Scientist: A helical surface that mixes oily and aromatic side chains with charged ones poses a chemical problem: how does an antibody cover the nonpolar parts without stranding charges away from water? Our target is a HEAT repeat domain-containing protein from a Chloroflexota bacterium.

Target sequence: MASSEDKMIDFHISRLKDRQAEVLLRTIEELLKFGAKAERALPALEAVYKSATDPNVKEAAHRAGRTIFFASKNGNEGAV

Starting antibody Fv: VH: EVQLVESGGGLVQPGGSLRLSCAASGYTFTDYYMNWVRQAPGKGLEWVGWIDPEDGETTYAADFKRRFTFSLDTSKSTAYLQMNSLRAEDTAVYYCAKNGNQLRILDPNFGVWGQGTLVTVSS VL: DIQLTQSPSSLSASVGDRVTITCSASQDIEFDLNWYQQKPGKAPKVLIYFANLLQSGVPSRFSGSGSGTDFTLTISSLQPEDFATYYCQQTDSTPYTFGQGTKVEIK

Predicted complex (target, then binder):
């Protein structure tokens, strides 16, 4: 059974498929709040980095993925 | 076992051209960026750039953008570095290196390196 | 471009010594700092990534610390196989850059 937190993370992961830069930036920001708990979002964040044409979205996806990955390796640290 | 093998180095005159190869094995070639790094004799390491084998996207360090070109043959799991208008300061051992883990942009340490191939630019 | 400056450029040490090497970045790179070991005639080998994470298979006598602009590699008890050149590398932004290297020699 997924927790409320797990369901929220999964919702944000699904939103990473949106085409609008504003939506992507907001979704990335929300995932960062979960820190290490958002580890399973990493493949979707990499996909955003690769597909995005907006340099701000590419940068945000890269930094969020890096931050979440680092947190997952160093335990439960909050978002930046 | 993940392996990278560079080849194609040698002696070339200034102004000449040379193509280096990096043959990859032991992993899914298209899942990881391929980096090129060089090291002049007795000197430190210099990043040349990367290529994404999935779609061919490239990024070069500024000094190399005009003279060096990355390419791929995905059917052979091989990356290429084409070097043109070579200068004496391009003399170096050239390495290819793959990003460390399966997360290409998110873990960009260079986890596996080839043995290197020497390029000597001399008249 | 982000410049990395290592200190010292070289050092001499004995087996069993505690060795520290520093790397200073010209701007804030958070934790995006890797450490490599290179022996003569060989390719570099990653020791530490993300400033303090030990690569699988690397002995625990190696450790990394720091964030932002100032980073340290420590070898707690130097072994004969640790005589090599060590490089830091930033991966915060392209172009990825390396420090100039620190040669660790036997005294």
């Amino acid at each position: 059974m997924a927790s409320s937190e797990d369901k929220m993370i999964d919702f944000h992961i699904s939103r990473l498929k949106d085409r609008q830069a504003e939506v992507l930036l907001r979704t990335i920001e929300e995932l960062l709040k979960f820190g290490a708990k958002a580890e399973r979002a990493l493949p979707a964040l990499e996909a955003v980095y690769k597909s995005a044409t907006d340099p701000n979205v590419k940068e945000a996806a890269h930094r969020a993925g890096r931050t979440i990955f680092f947190a997952s390796k160093n335990g439960n640290e909050g978002a930046v | 076992e993940v392996q990278l093998v560079e080849s194609g180095g040698g002696l070339v005159q200034p102004g000449g051209s040379l193509r280096l190869s990096c043959a990859a094995s032991g992993y899914t070639f298209t899942d990881y960026y391929m980096n090129w790094v060089r090291q002049a004799p007795g000197k430190g390491l210099e990043w040349v750039g990367w290529i994404d084998p999935e779609d061919g996207e490239t990024t070069y360090a500024a000094d190399f953008k005009r003279r060096f070109t990355f390419s791929l043959d995905t059917s052979k799991s091989t990356a290429y570095l084409q070097m043109n208008s070579l200068r004496a300061e391009d003399t170096a051992v050239y390495y290819c290196a793959k990003n460390g883990n399966q997360l290409r942009i998110l873990d960009p340490n260079f986890g596996v390196w080839g043995q290197g191939t020497l390029v000597t630019v001399s008249s | 471009d982000i410049q990395l400056t290592q200190s010292p450029s070289s050092l001499s040490a004995s087996v069993g010594d505690r060795v520290t090497i520093t790397c200073s970045a010209s701007q804030d790179i958070e934790f995006d700092l890797n450490w490599y070991q290179q022996k003569p005639g060989k390719a570099p080998k990653v020791l530490i990534y993300f400033a303090n994470l030990l690569q699988s298979g690397v002995p625990s006598r190696f450790s990394g610390s720091g964030s932002g602009t100032d980073f340290t590699l420590t070898i707690s008890s130097l072994q004969p196989e640790d005589f090599a050149t060590y490089y830091c590398q930033q991966t915060d932004s392209t172009p990825y850059t390396f420090g100039q290297g620190t040669k660790v020699e036997i005294k």

Colleague: All structures here are predicted, and every binding verdict comes from scoring their interfaces, not from measurement. HC and LC mark the binder's heavy and light chains, each numbered sequentially. Each mutant is built on and compared with the reference, the best design so far. Initially that is the starting Fv, which has no reliable placement on the target.

Scientist: What does F to R at position 31 do, in LC CDR1?

Colleague: The phenylalanine has no contacts we can trust. Predicted affinity stays about level, and the edit is left behind. The arginine only grazes target N74.

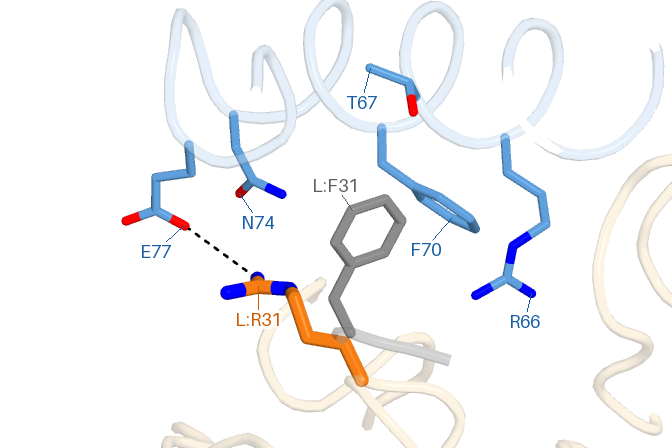
LC F to R at position 31 near target F70 and N74, with the old side chain gray, the new one orange and target residues blue. Throughout, dashed lines are the polar contacts of just the one model drawn; the text follows the consensus of the predictions, so the two can differ.

Scientist: And D to Y at position 55, in HC CDR2?

Colleague: The aspartate's partners are unknown. This mutant is inferior by the score. A large ring replaces a small acid, but the placement remains uncertain, so contacts cannot explain the loss.

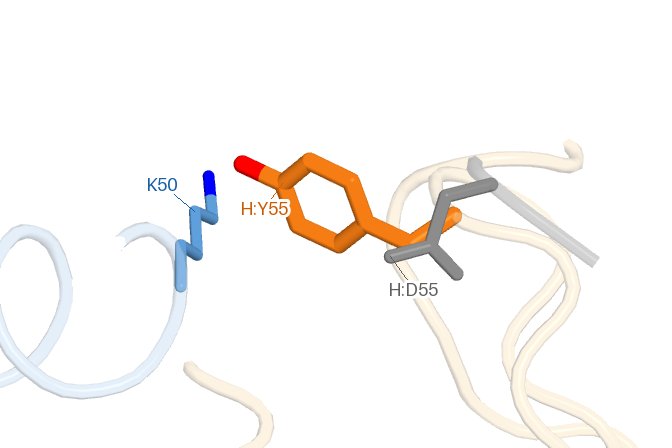
HC D to Y at position 55 near target K50, with the old binder laid onto the new pose.

Scientist: What about L to R at position 106, in HC CDR3?

Colleague: The leucine cannot yet be placed against the target. The modelled interaction is essentially unchanged, so leucine stays. Swapping hydrocarbon for positive charge leaves the docking unresolved.

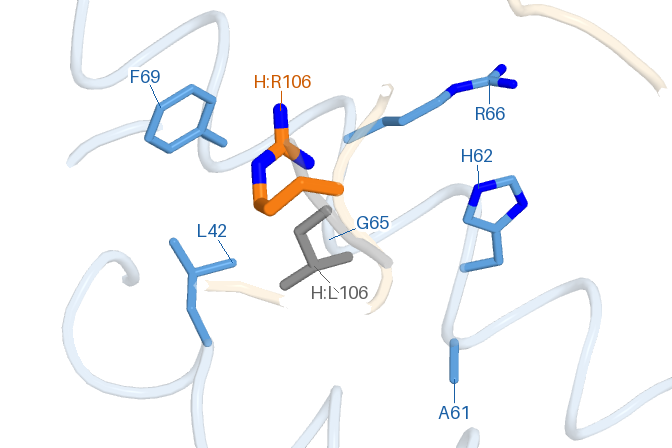
HC L to R at position 106, with target G65, R66 and F69.

Scientist: Back in HC CDR2, how does D to N at position 52 fare?

Colleague: This aspartate has no dependable contacts either. Predicted affinity falls. The amide keeps the shape and removes the charge, but no settled complex emerges to show why that hurts.

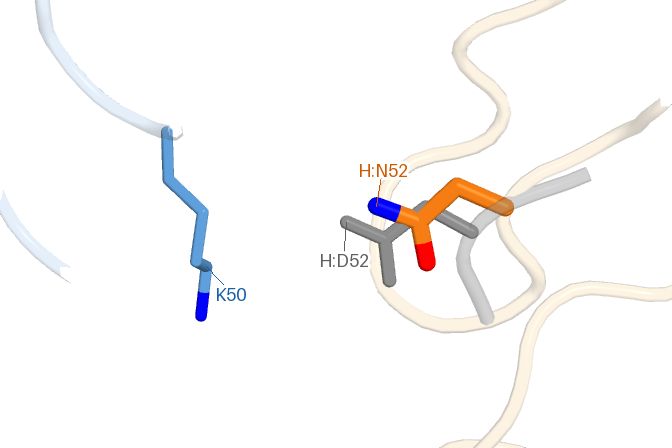
HC D to N at position 52, with target K50.

Scientist: Suppose HC CDR3 takes L to D at position 103?

Colleague: What the leucine touches is unclear, and with aspartate the modelled interaction gets weaker. An acid is costly to bury, though without a credible pose that explanation is a guess.

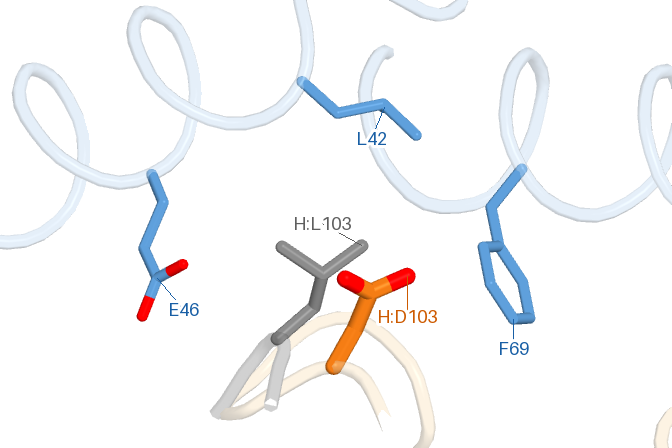
HC L to D at position 103, with target L42, E46 and F69.

Scientist: In LC CDR2, what comes of L to W at position 53?

Colleague: Again the leucine has no assignable partner. By the score, the mutant is inferior. The bulkier aromatic side chain brings no definite binding mode, leaving the cause open.

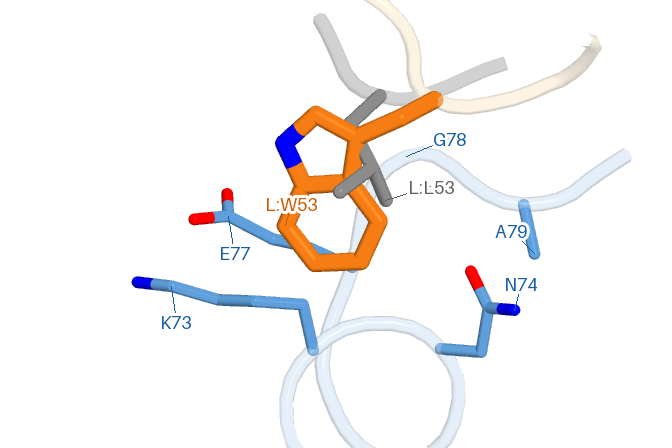
LC L to W at position 53, with target K73, N74 and E77.

Scientist: And next door, LC N to R at position 52?

Colleague: The asparagine's contacts are equally uncertain. Predicted affinity hardly moves, the arginine version still lacks a trustworthy position, and the starting Fv remains the reference.

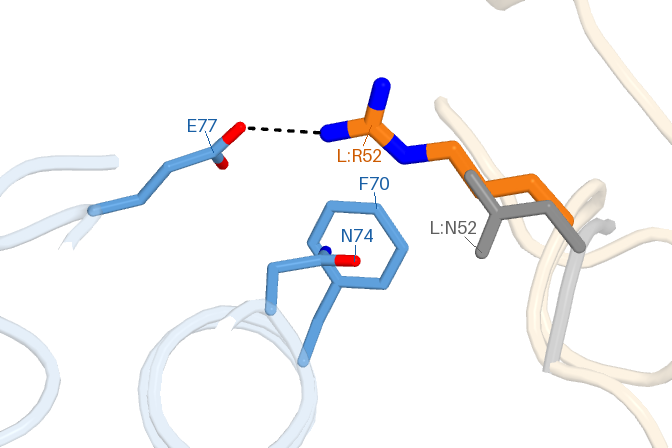
LC N to R at position 52, with target F70, N74 and E77.

Scientist: What happens with D to N at position 107, in HC CDR3?

Colleague: The aspartate has no established contacts. This mutant is superior by the score and becomes the reference. There is now a credible pose, in which HC N107 hydrogen bonds to target H62 and R66. An acid might seem the natural partner for arginine, but a neutral amide can both donate and accept hydrogen bonds and is cheaper to withdraw from water, which may matter more here.

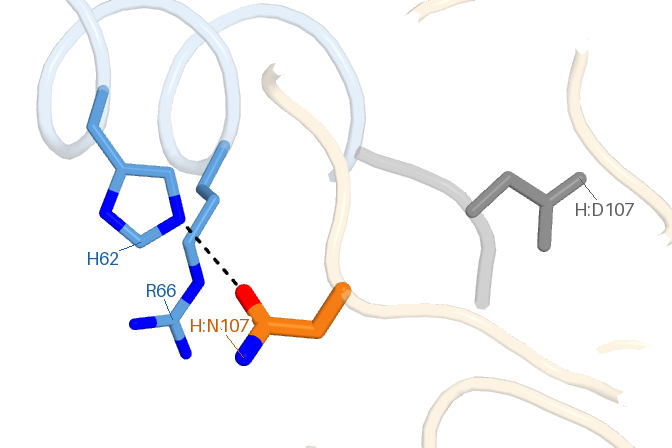
HC D to N at position 107 near target H62 and R66, with the old binder laid onto the new pose.

Scientist: From there, what about T to V at position 91, in LC CDR3?

Colleague: The threonine makes no consistent contact with the target. The score is about even, so the edit is not kept. Valine makes none either. Elsewhere, HC I105 gains packing against target L42 and LC D32 against target R66, while HC N107 loses its hydrogen bond to that arginine. These shifts may cancel.

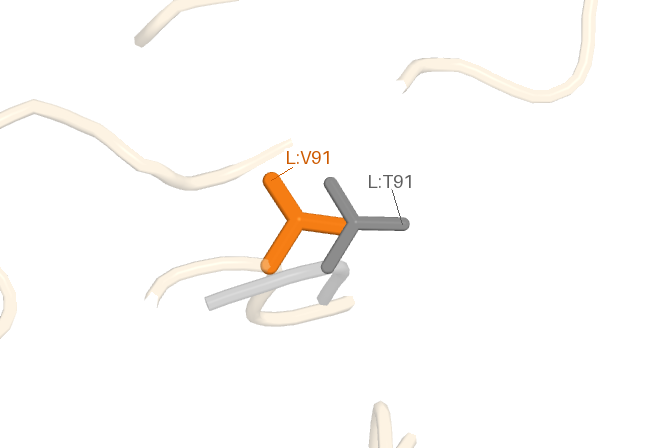
LC T to V at position 91, with no target residue close enough to draw.

Scientist: How about I to Y at position 105, in HC CDR3?

Colleague: The isoleucine nestles against target L45, E46, Y49 and G65, with backbone hydrogen bonds to E46 and H62. With tyrosine, predicted affinity falls, and the pose becomes unreliable. The longer, flat ring probably fits poorly in a space suited to a compact branched side chain.

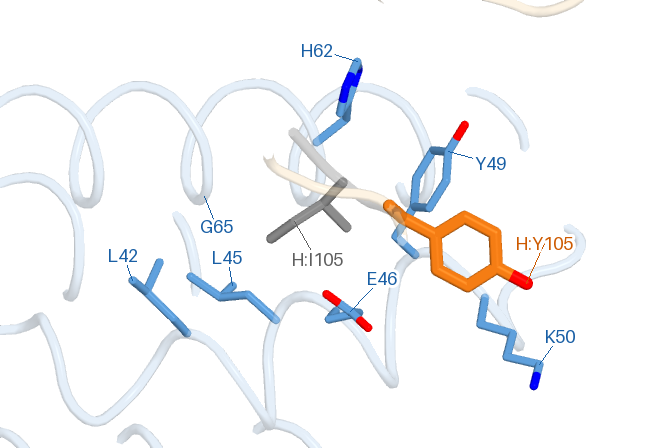
HC I to Y at position 105, with target L45, E46, Y49, H62 and G65.

Scientist: What does LC N to R at position 52 do on this reference?

Colleague: Here the asparagine just brushes target F70. The modelled interaction holds steady, and asparagine is retained. Arginine skims the same ring, apparently too lightly for its length or charge to count.

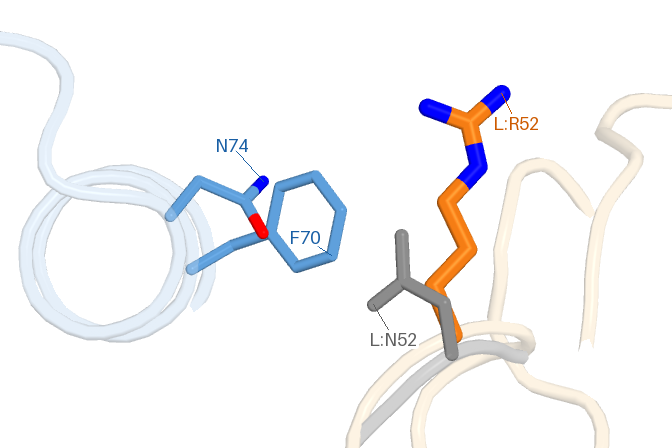
LC N to R at position 52, with target F70 and N74.

Scientist: And LC L to P at position 53?

Colleague: The leucine rests against target K73. The proline mutant is inferior by the score and no longer docks convincingly. Proline has less reach toward the lysine's hydrocarbon stem and restricts the backbone, so lost packing or a distorted loop could be responsible.

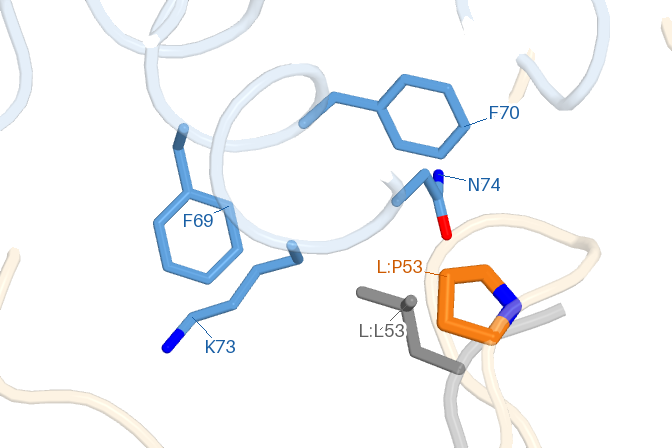
LC L to P at position 53, with target F69, F70, K73 and N74.

Scientist: What follows from N to H at position 101, in HC CDR3?

Colleague: The asparagine has no persistent target partner. Predicted affinity rises sharply, making this the reference. The histidine lies against target F69, HC I105 adds packing with target H62, LC D32 meets target R66, and LC D92 forms a salt bridge with target R63. HC N107 gives up its hydrogen bonds to target H62 and R66. Ring contact may help reseat the whole interface, so the benefit need not be purely local.

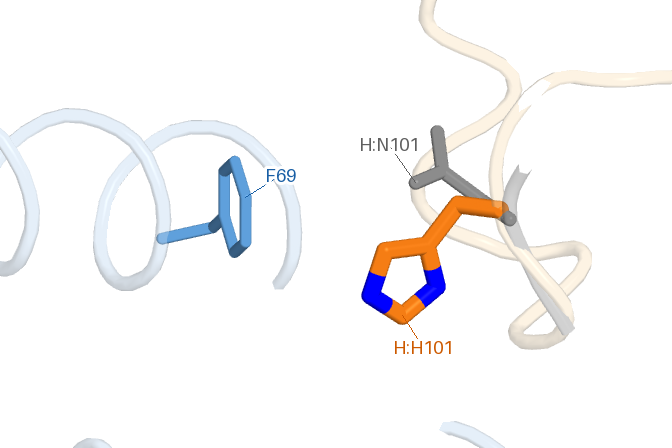
HC N to H at position 101, with target F69.

Scientist: In the LC framework, what about Y to F at position 49?

Colleague: The tyrosine makes only glancing contact with target F69. Without its hydroxyl, the modelled interaction gets weaker. Phenylalanine touches that residue just as faintly, so the contacts do not explain the result. Perhaps the hydroxyl supports the binder's own loops.

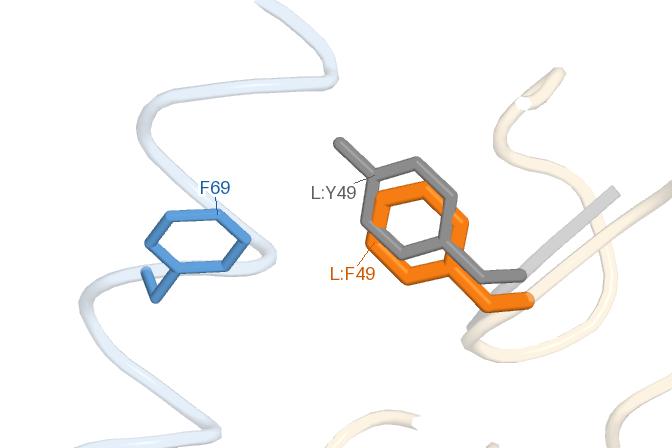
LC Y to F at position 49, with target F69.

Scientist: And HC L to N at position 106?

Colleague: The leucine now presses against target F69. This mutant is far inferior by the score. Asparagine still reaches target F69 and also L42, but neighbouring HC I105 loses its backbone hydrogen bond to target H62. A polar amide may sit badly among these nonpolar groups and shift the loop. Arginine makes little difference here in the starting Fv, but that design has no settled interface to disturb.

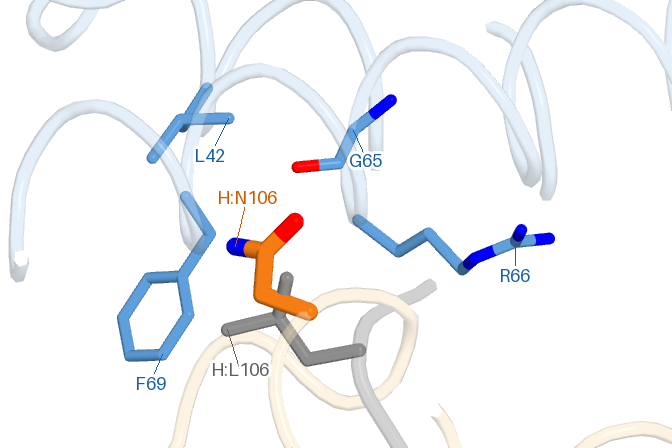
HC L to N at position 106, with target L42, G65, R66 and F69.

Scientist: How does LC T to V at position 91 fare on the current reference?

Colleague: The threonine still lacks a stable target contact. The modelled interaction gets stronger, and the edit is carried forward. LC V91 makes a backbone hydrogen bond to target R66, and HC L106 gains packing against that arginine. Valine's side chain cannot hydrogen bond, so it probably helps by positioning the loop. The only sequence difference from its earlier, neutral showing is HC H101, so its value depends on that background.

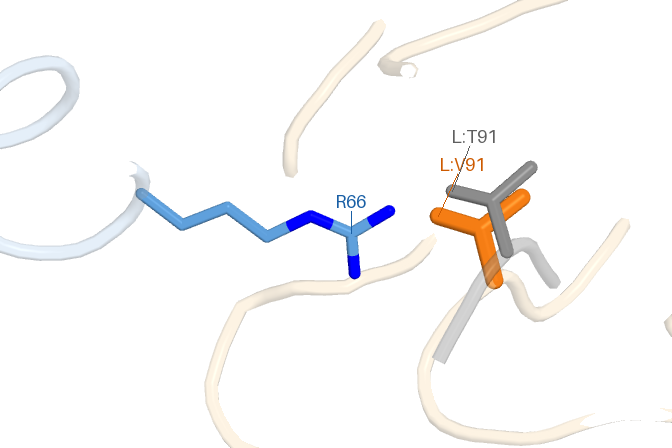
LC T to V at position 91, with target R66.

Scientist: What about D to N at position 32, in LC CDR1?

Colleague: The aspartate forms salt bridges with target R63 and R66 and lies against R66. Predicted affinity rises, and this mutant becomes the reference. Asparagine trades those bridges for a hydrogen bond to target R66, while HC L106 gains contact with target G65. Plausibly the bridges do not repay the cost of stripping water from the acid, and the amide lets the surfaces settle closer.

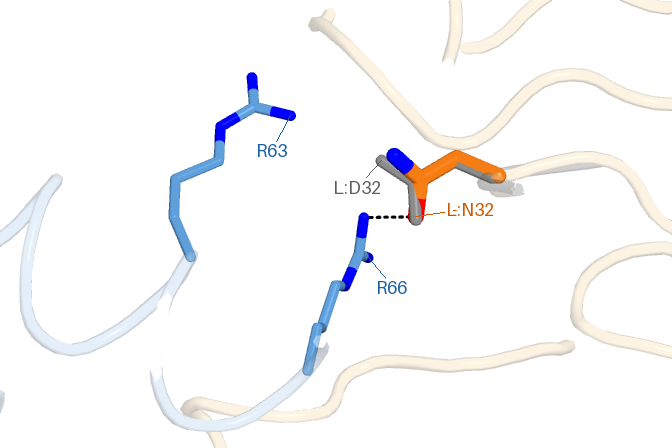
LC D to N at position 32, with target R63 and R66.

Scientist: Which design is best overall?

Colleague: That reference, which is far superior to the start by the score and has a confidently predicted interface. Its HC carries N to H at position 101 and D to N at position 107. Its LC carries D to N at position 32 and T to V at position 91.

Final sequences: VH: EVQLVESGGGLVQPGGSLRLSCAASGYTFTDYYMNWVRQAPGKGLEWVGWIDPEDGETTYAADFKRRFTFSLDTSKSTAYLQMNSLRAEDTAVYYCAKNGHQLRILNPNFGVWGQGTLVTVSS VL: DIQLTQSPSSLSASVGDRVTITCSASQDIEFNLNWYQQKPGKAPKVLIYFANLLQSGVPSRFSGSGSGTDFTLTISSLQPEDFATYYCQQVDSTPYTFGQGTKVEIK

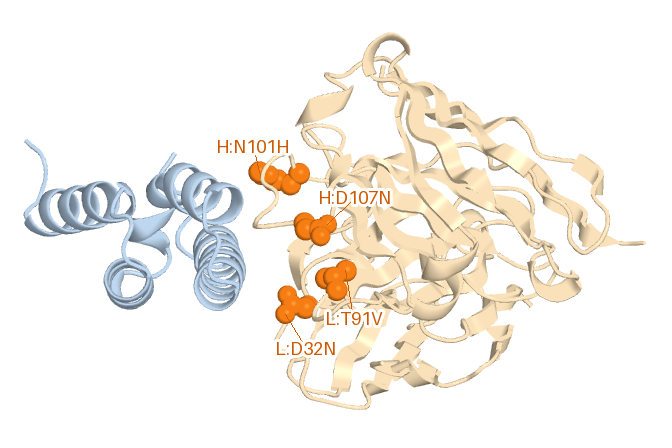
The whole final complex, with the target pale blue, the binder pale orange and side chains that differ from the start as orange spheres.

Scientist: So what does this target want from a binder?

Colleague: The predictions favor branched, nonpolar side chains in HC CDR3. HC I105 fits against target L42, L45, E46, Y49 and H62, and HC L106 covers target G65, R66 and F69, both reinforced by backbone hydrogen bonds. Histidine is favored at HC position 101, although its contact with target F69 is not evident in the final complex. The aromatic LC F31, Y49 and F50 together cover target R66, T67, F69 and F70, while LC L53 meets target K73.

Around target R66, the predictions favor neutral partners: asparagine at LC position 32, plus backbone hydrogen bonds involving HC N107 and LC V91. Salt bridges lie elsewhere, joining HC E54 to target K50 and LC D92 to target R63. Removing acids is therefore no general rule, and the edits at HC D52 and D55 both lower predicted affinity in the starting Fv.

In the HC, the predictions argue against aspartate at position 103, tyrosine at 105 and asparagine at 106. In the LC, they favor keeping the hydroxyl of Y49, and leucine over tryptophan or proline at position 53.